Student: Which surface of the target does the binder cover?

Tutor: The target is a predicted calcineurin-superfamily metallophosphoesterase from Thermococcaceae. Our 64-residue minibinder lies along an exposed strand near its C-terminus, reaching neighbouring loops and helices. Every structure and effect here is a model's prediction, with no binding measurements behind it.

Student: Here are the sequences.

Target: MPAMLEFLRRKRLRRENEDEKALLHISDTPERAYPRIAQLIDELHPEYIVHTGDLVDNIKLERRPDLKPLYVGGVRKLARILKGSGAELYVVPGNEDDLEILKEYFEGSVVEPGTVVEIEGVKFALGHKPEEVARLDADFRLYGHNFEVIPGGLNGLRSINIVFLPSRRVVKIGYPPGTDTHRGYKLWRGL

Starting binder, our first baseline: QSSDKPEVEIIDLEKGVIVNITDGGRRAIVIAPQNISDEQAIEIVYYYAPQFAGKIKEIEVVRR

Here is the predicted structure of the unmutated complex.
């Protein structure tokens, strides 16, 4: 039974043809999510990775700036995973991020919130907060931060999102158990 | 010609649930283990794809 579920999962991650590209979207990632992200990257080999902010979400740097050394350790871990993939990276700073640290580890991959990029002929609006992308003209609006829903949006807090291109097929994969609890969101649903 | 409609698929590894949303967001097929109730399956669909909550006309749950 677990083997059959794994087979079905792998089938959904397959490219429809050899020219199809994959974009991986993640957001508000606590360190406990990093192993699943690494495993998915190794399986999918995405050409593009977009992180829409709050890279070390188990650390609330805005309220606890004294925890910056731990935040740096988390950024270093995630940077090893994402840069090791060989994918083209887009990193949007979130409210819990330190911009200087992100630029140190990701350099030119750091993108200002509210930027529209064109990837494989498809327009992606990149932001952390939904309001940073909600009014931008784009095919997809990538964000995180909270549970809000916007038209044309992919919320990287709710799920890991994969966009295949040029088909625009979307696969959403759940984060590990307890991810939402570490963020303090979605305690009502019992899921 | 290129596809005009994105296909949305959902994978919840911990609950062992796979969802396929088709027909412009009007139909969902949920592949679920025996321990996931129909109500839980619906809640999983709406958690991952809340933009379709008002559009879905049919949810089919297939047990494994």

What does the change Y48N do?

Tutor: It gives a predicted loss. In the baseline, binder Tyr48, on the first helix, rests against target Ser159 and Gly174, and its backbone hydrogen-bonds to target Lys172. With asparagine, the binder has no reliable placement. Probably this small polar group cannot replace a broad ring.

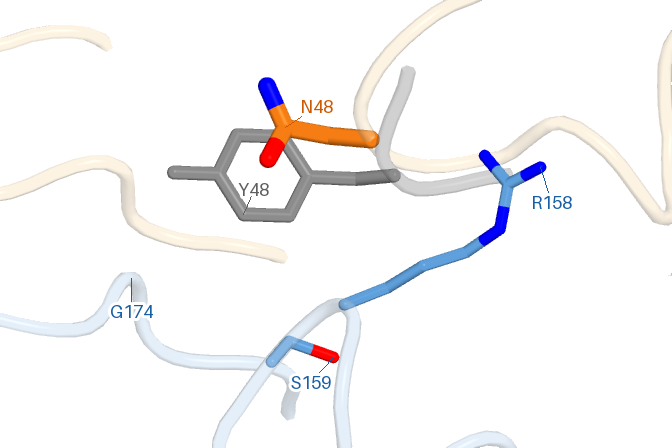
Y48N, overlaid on the baseline pose near target Arg158, Ser159 and Gly174, with the old side chain gray, the new orange and the target blue. Dashes in these pictures mark polar contacts in a single prediction; the description keeps to bonds found in a majority of the models.

Student: And Y48L?

Tutor: The modelled interface deteriorates, and the binder's position is again uncertain. Leucine is hydrophobic but branched and shorter than tyrosine, so hydrophobicity alone seems insufficient over target Ser159 and Gly174.

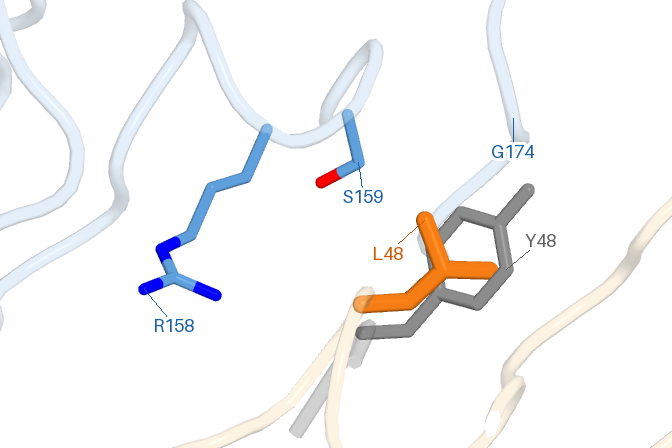
Y48L beside target Arg158, Ser159 and Gly174.

Student: What about K15Y, N20H and I44F together?

Tutor: A predicted loss. In the baseline, binder Lys15, in a loop, contacts target Leu191. Binder Asn20, on the second strand, grazes target Arg12, and binder Ile44, on the first helix, grazes target Leu191. The mutant has no dependable pose. Three new rings may be hard to accommodate, but none can be singled out.

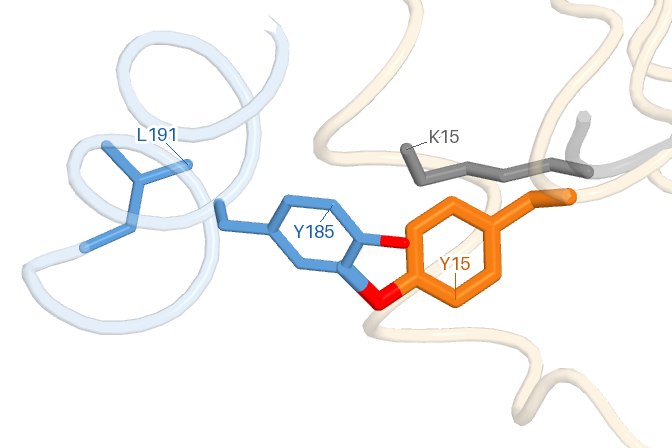
K15Y near target Tyr185 and Leu191.

Student: How does the mutant with E9K, A49V and P50A fare?

Tutor: Its modelled interface deteriorates, with no settled pose. Binder Glu9, on the first strand, normally forms salt bridges with target Arg12 and Arg169, which could repel lysine. But binder Pro50, on the second helix, also gives up a ring that fits against target Val149 and Arg158, and binder Ala49 grows beside target Lys172. Any of these might contribute.

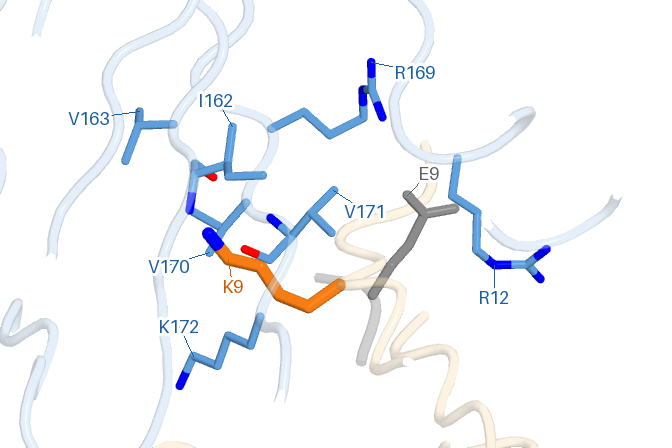
E9K, overlaid on the baseline pose near target Arg12, Arg169 and Val171.

Student: And E9T, L13P and Q51D?

Tutor: That brings a large predicted gain and becomes the baseline. Binder Thr9 loses both salt bridges but still touches target Arg12 and Val171, keeping its backbone hydrogen bonds to target Val170 and Lys172. Binder Pro13, in a loop, trades contact with target Arg9 for Ile173 while staying against Arg36. Binder Asp51, like the glutamine, only brushes target Val149 and Lys172. Threonine favors strands and proline stiffens loops, which may steady this edge, though the credit belongs to the set.

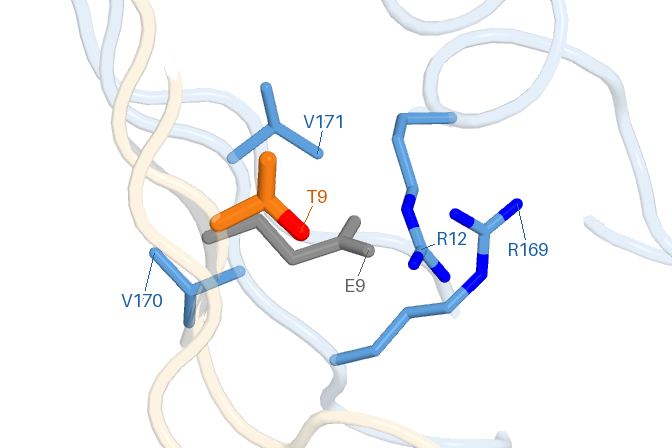
E9T beside target Arg12, Arg169, Val170 and Val171.

Student: What does adding E43K do?

Tutor: The modelled interface improves, so Lys43 is carried forward. On the binder's first helix, Glu43 only skims target Gly190, whereas lysine lies against target Leu191. Its longer hydrocarbon stem plausibly suits that nonpolar neighbour.

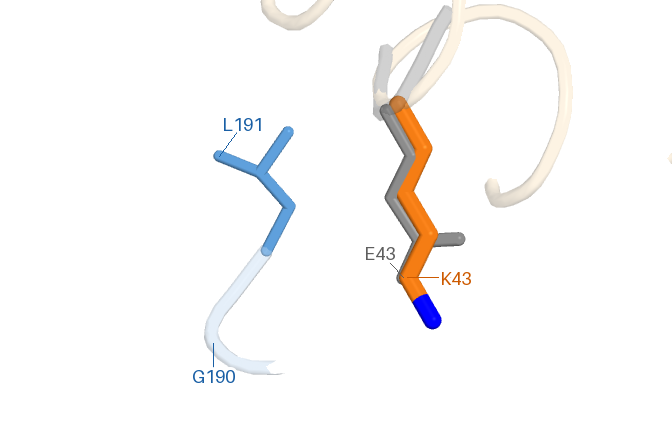
E43K near target Gly190 and Leu191.

Student: How about I18V?

Tutor: The prediction is essentially unchanged, and the baseline stays. Binder Ile18, on the second strand, meets target Leu5, Leu8 and Arg9; the shorter valine holds no lasting contact. Elsewhere, binder Thr9 and Ile11 shed some packing, while binder Tyr47 picks up target Leu187. Either these shifts balance out or the isoleucine's contacts count for little.

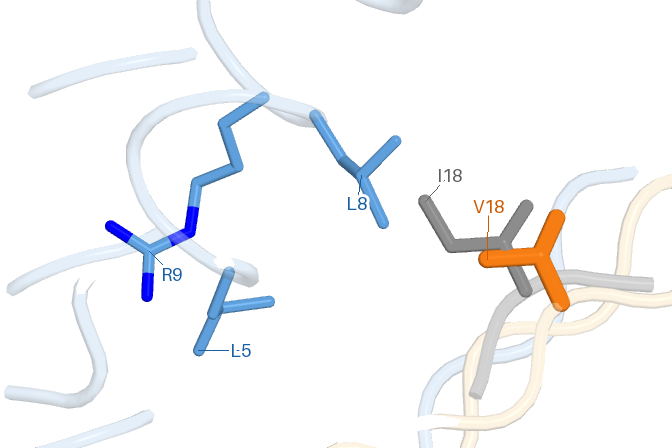
I18V near target Leu5, Leu8 and Arg9.

Student: What happens with Y47W?

Tutor: There is a predicted loss. Binder Tyr47, on the first helix, sits against target Phe147, Arg158 and Trp188, and its backbone hydrogen-bonds to that arginine. Tryptophan keeps all this, reaches target Leu187 and adds a hydrogen bond to the arginine's backbone. The contacts don't explain the result.

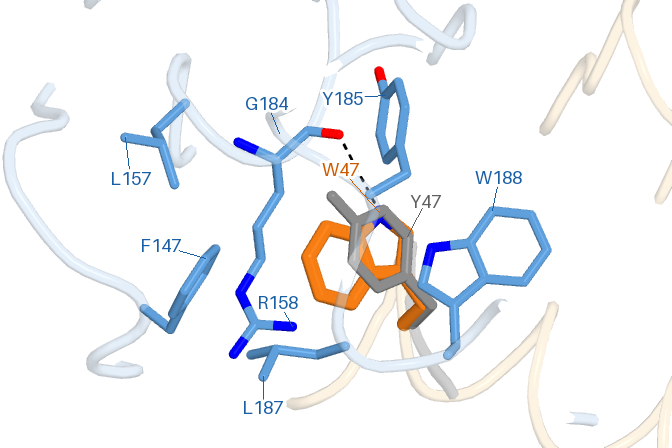
Y47W among target Phe147, Arg158, Leu187 and Trp188.

Student: And I18E?

Tutor: The modelled interface deteriorates. Binder Glu18 swaps packing against target Leu5, Leu8 and Arg9 for a salt bridge with target Arg12, while binder Ile11 and Pro13 both lose touch with target Ile173. Since valine is tolerated, the likelier problem is a charge near the leucines, or the disturbance along the strand.

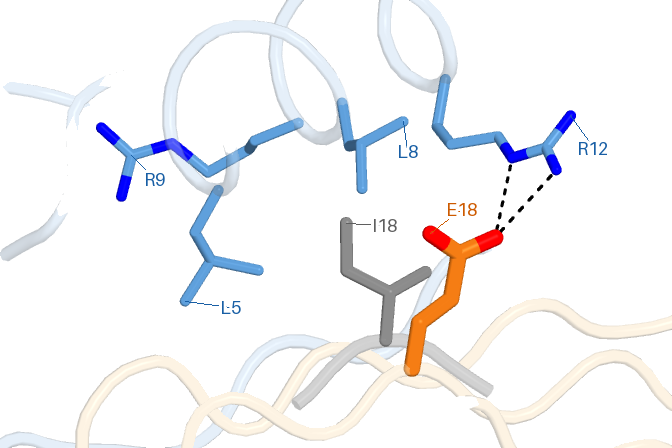
I18E near target Leu5, Leu8, Arg9 and Arg12.

Student: What does Y48S give?

Tutor: A large predicted loss, leaving the binder without a trustworthy pose. Serine has a hydroxyl, but presumably far too little bulk to cover target Ser159 and Gly174 as binder Tyr48 does.

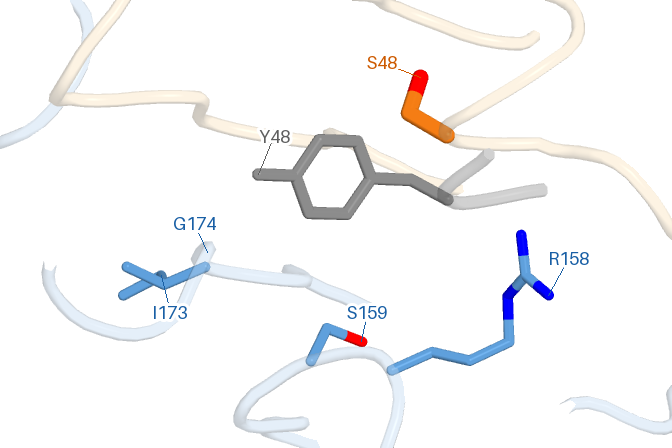
Y48S beside target Arg158, Ser159, Ile173 and Gly174.

Student: What about combining I11M, P13N and K43R?

Tutor: The modelled interface deteriorates sharply, and no convincing placement emerges. In the baseline, binder Ile11 hydrogen-bonds through its backbone to target Lys172 and Gly174, its side chain meeting target Arg9, Val171 and Ile173. Binder Pro13 contacts target Arg36 and Ile173, and binder Lys43 contacts target Leu191. Methionine and asparagine might loosen the strand and loop, but the three effects cannot be separated.

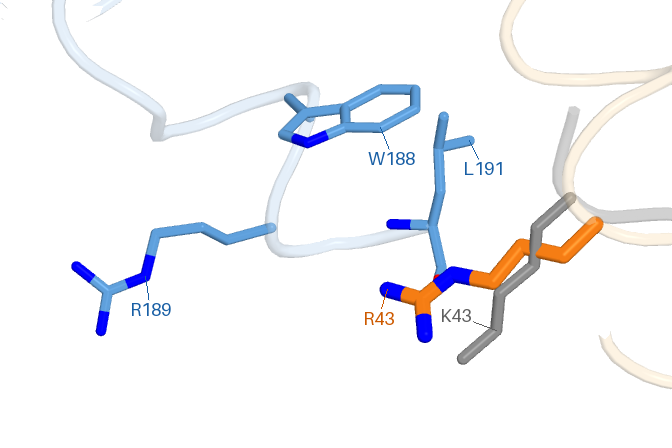
K43R, overlaid on the baseline pose near target Trp188, Arg189 and Leu191.

Student: And E7H alone?

Tutor: This mutant shows a predicted loss. Binder Glu7, on the first strand, pairs backbone to backbone with target Val170, and so does histidine. That leaves the cause unclear, though a negative charge may be useful near target Arg169.

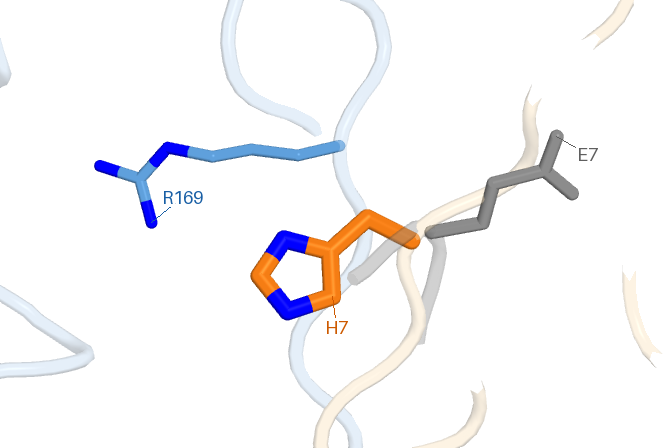
E7H beside target Arg169.

Student: How does D38R turn out?

Tutor: It yields a predicted gain and joins the baseline. Neither side chain at this position on the binder's first helix makes steady contact with the target. Elsewhere, the backbone of binder Pro6 gains a hydrogen bond to target Arg169, and binder Tyr47 gains one to the backbone of target Arg158, while binder Thr9 and Ile11 lose some packing. The effect seems indirect, perhaps a small shift in how the binder sits.

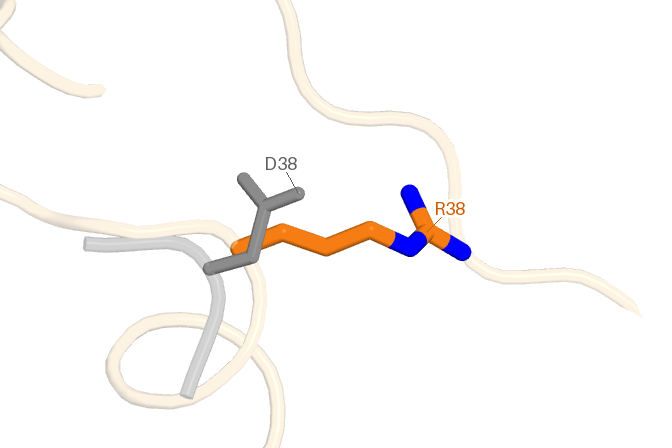
D38R, with no target residue close enough to draw.

Student: What about I11M by itself?

Tutor: The modelled interface deteriorates. Binder Met11 preserves the backbone bonds and the contact with target Ile173, and adds target Arg12 and Val171. However, binder Lys5 and Pro6 lose their contacts with target Arg169. Isoleucine's branched side chain may hold the strand's shape better than flexible methionine.

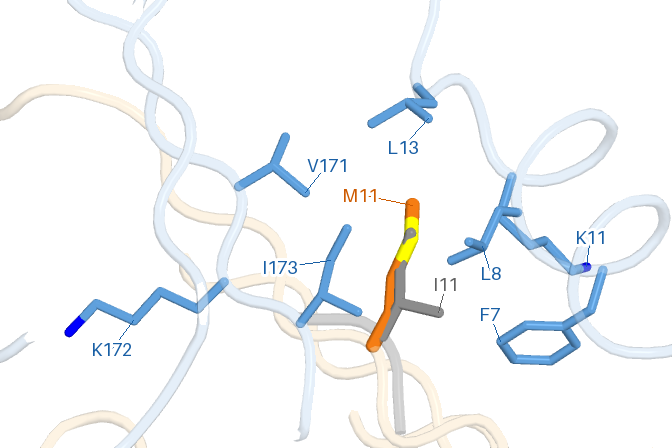
I11M near target Leu8, Val171, Lys172 and Ile173.

Student: And Y48F?

Tutor: A predicted loss results. Binder Phe48 still covers target Ser159 and Gly174 and keeps the backbone bond to target Lys172. Retaining a pose, unlike asparagine, leucine or serine, suggests that the ring matters. The hydroxyl apparently helps too, although no contact shows how.

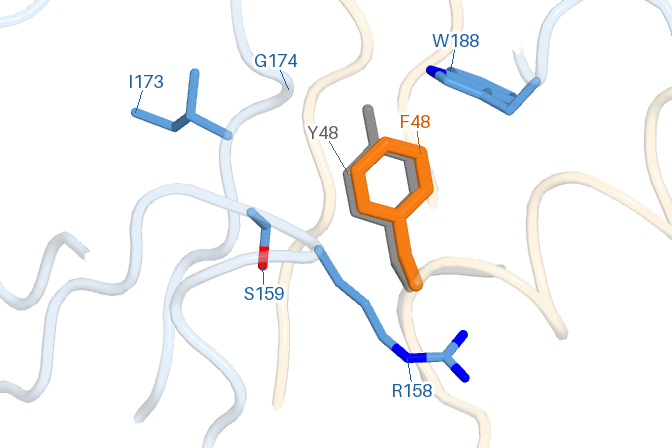
Y48F beside target Arg158, Ser159 and Gly174.

Student: What do E7M, P13A and D51Y do together?

Tutor: The predicted loss is large, and the binder's placement becomes unreliable. Binder Glu7 loses its charge on the pairing strand, binder Pro13 loses the ring that meets target Arg36 and Ile173, and binder Asp51 turns bulky beside target Val149 and Lys172. Both mutants that replace Pro13 fare poorly, but each carries other changes, so its role remains unproven.

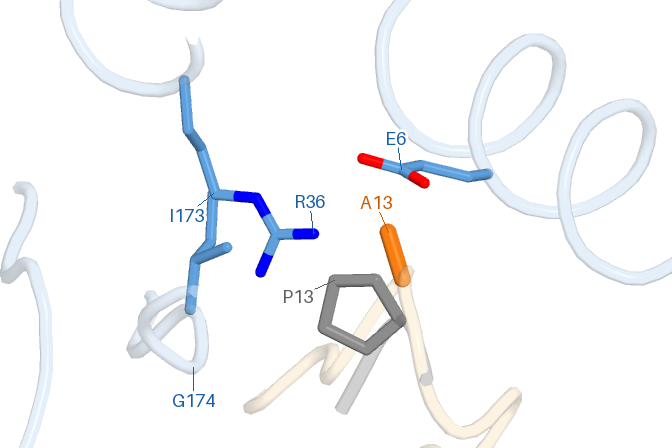
P13A, overlaid on the baseline pose near target Arg36, Ile173 and Gly174.

Student: Which design comes out best overall?

Tutor: The one carrying E9T, L13P, D38R, E43K and Q51D. It shows a large predicted gain over the start, and its interface is modelled with confidence.

Final binder: QSSDKPEVTIIDPEKGVIVNITDGGRRAIVIAPQNISREQAIKIVYYYAPDFAGKIKEIEVVRR

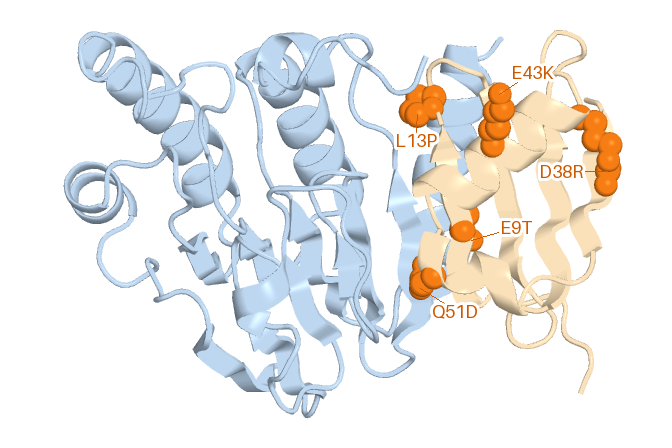
The final complex, target pale blue and binder pale orange, with side chains that differ from the start as orange spheres.

Student: So what does this target want from a binder?

Tutor: The predictions favor a strand whose backbone, at binder positions 7, 9 and 11, pairs with target Val170, Lys172 and Gly174. Glutamate is preferred to histidine at 7, and isoleucine to methionine at 11. Thr9, Pro13 and Asp51 are favored as a group, while binder Glu14 retains a salt bridge with target Arg36.

On the binder's helices, the predictions favor Tyr48 over target Ser159 and Gly174, Tyr47 against target Phe147 and Arg158, lysine at 43 and, away from the interface, arginine at 38. Binder Pro50 remains against target Val149 and Arg158. Position 18 accepts isoleucine or valine.

They argue against glutamate at 18, tryptophan at 47 and, most consistently, replacing Tyr48. Extra contacts or a new salt bridge do not by themselves bring a predicted gain.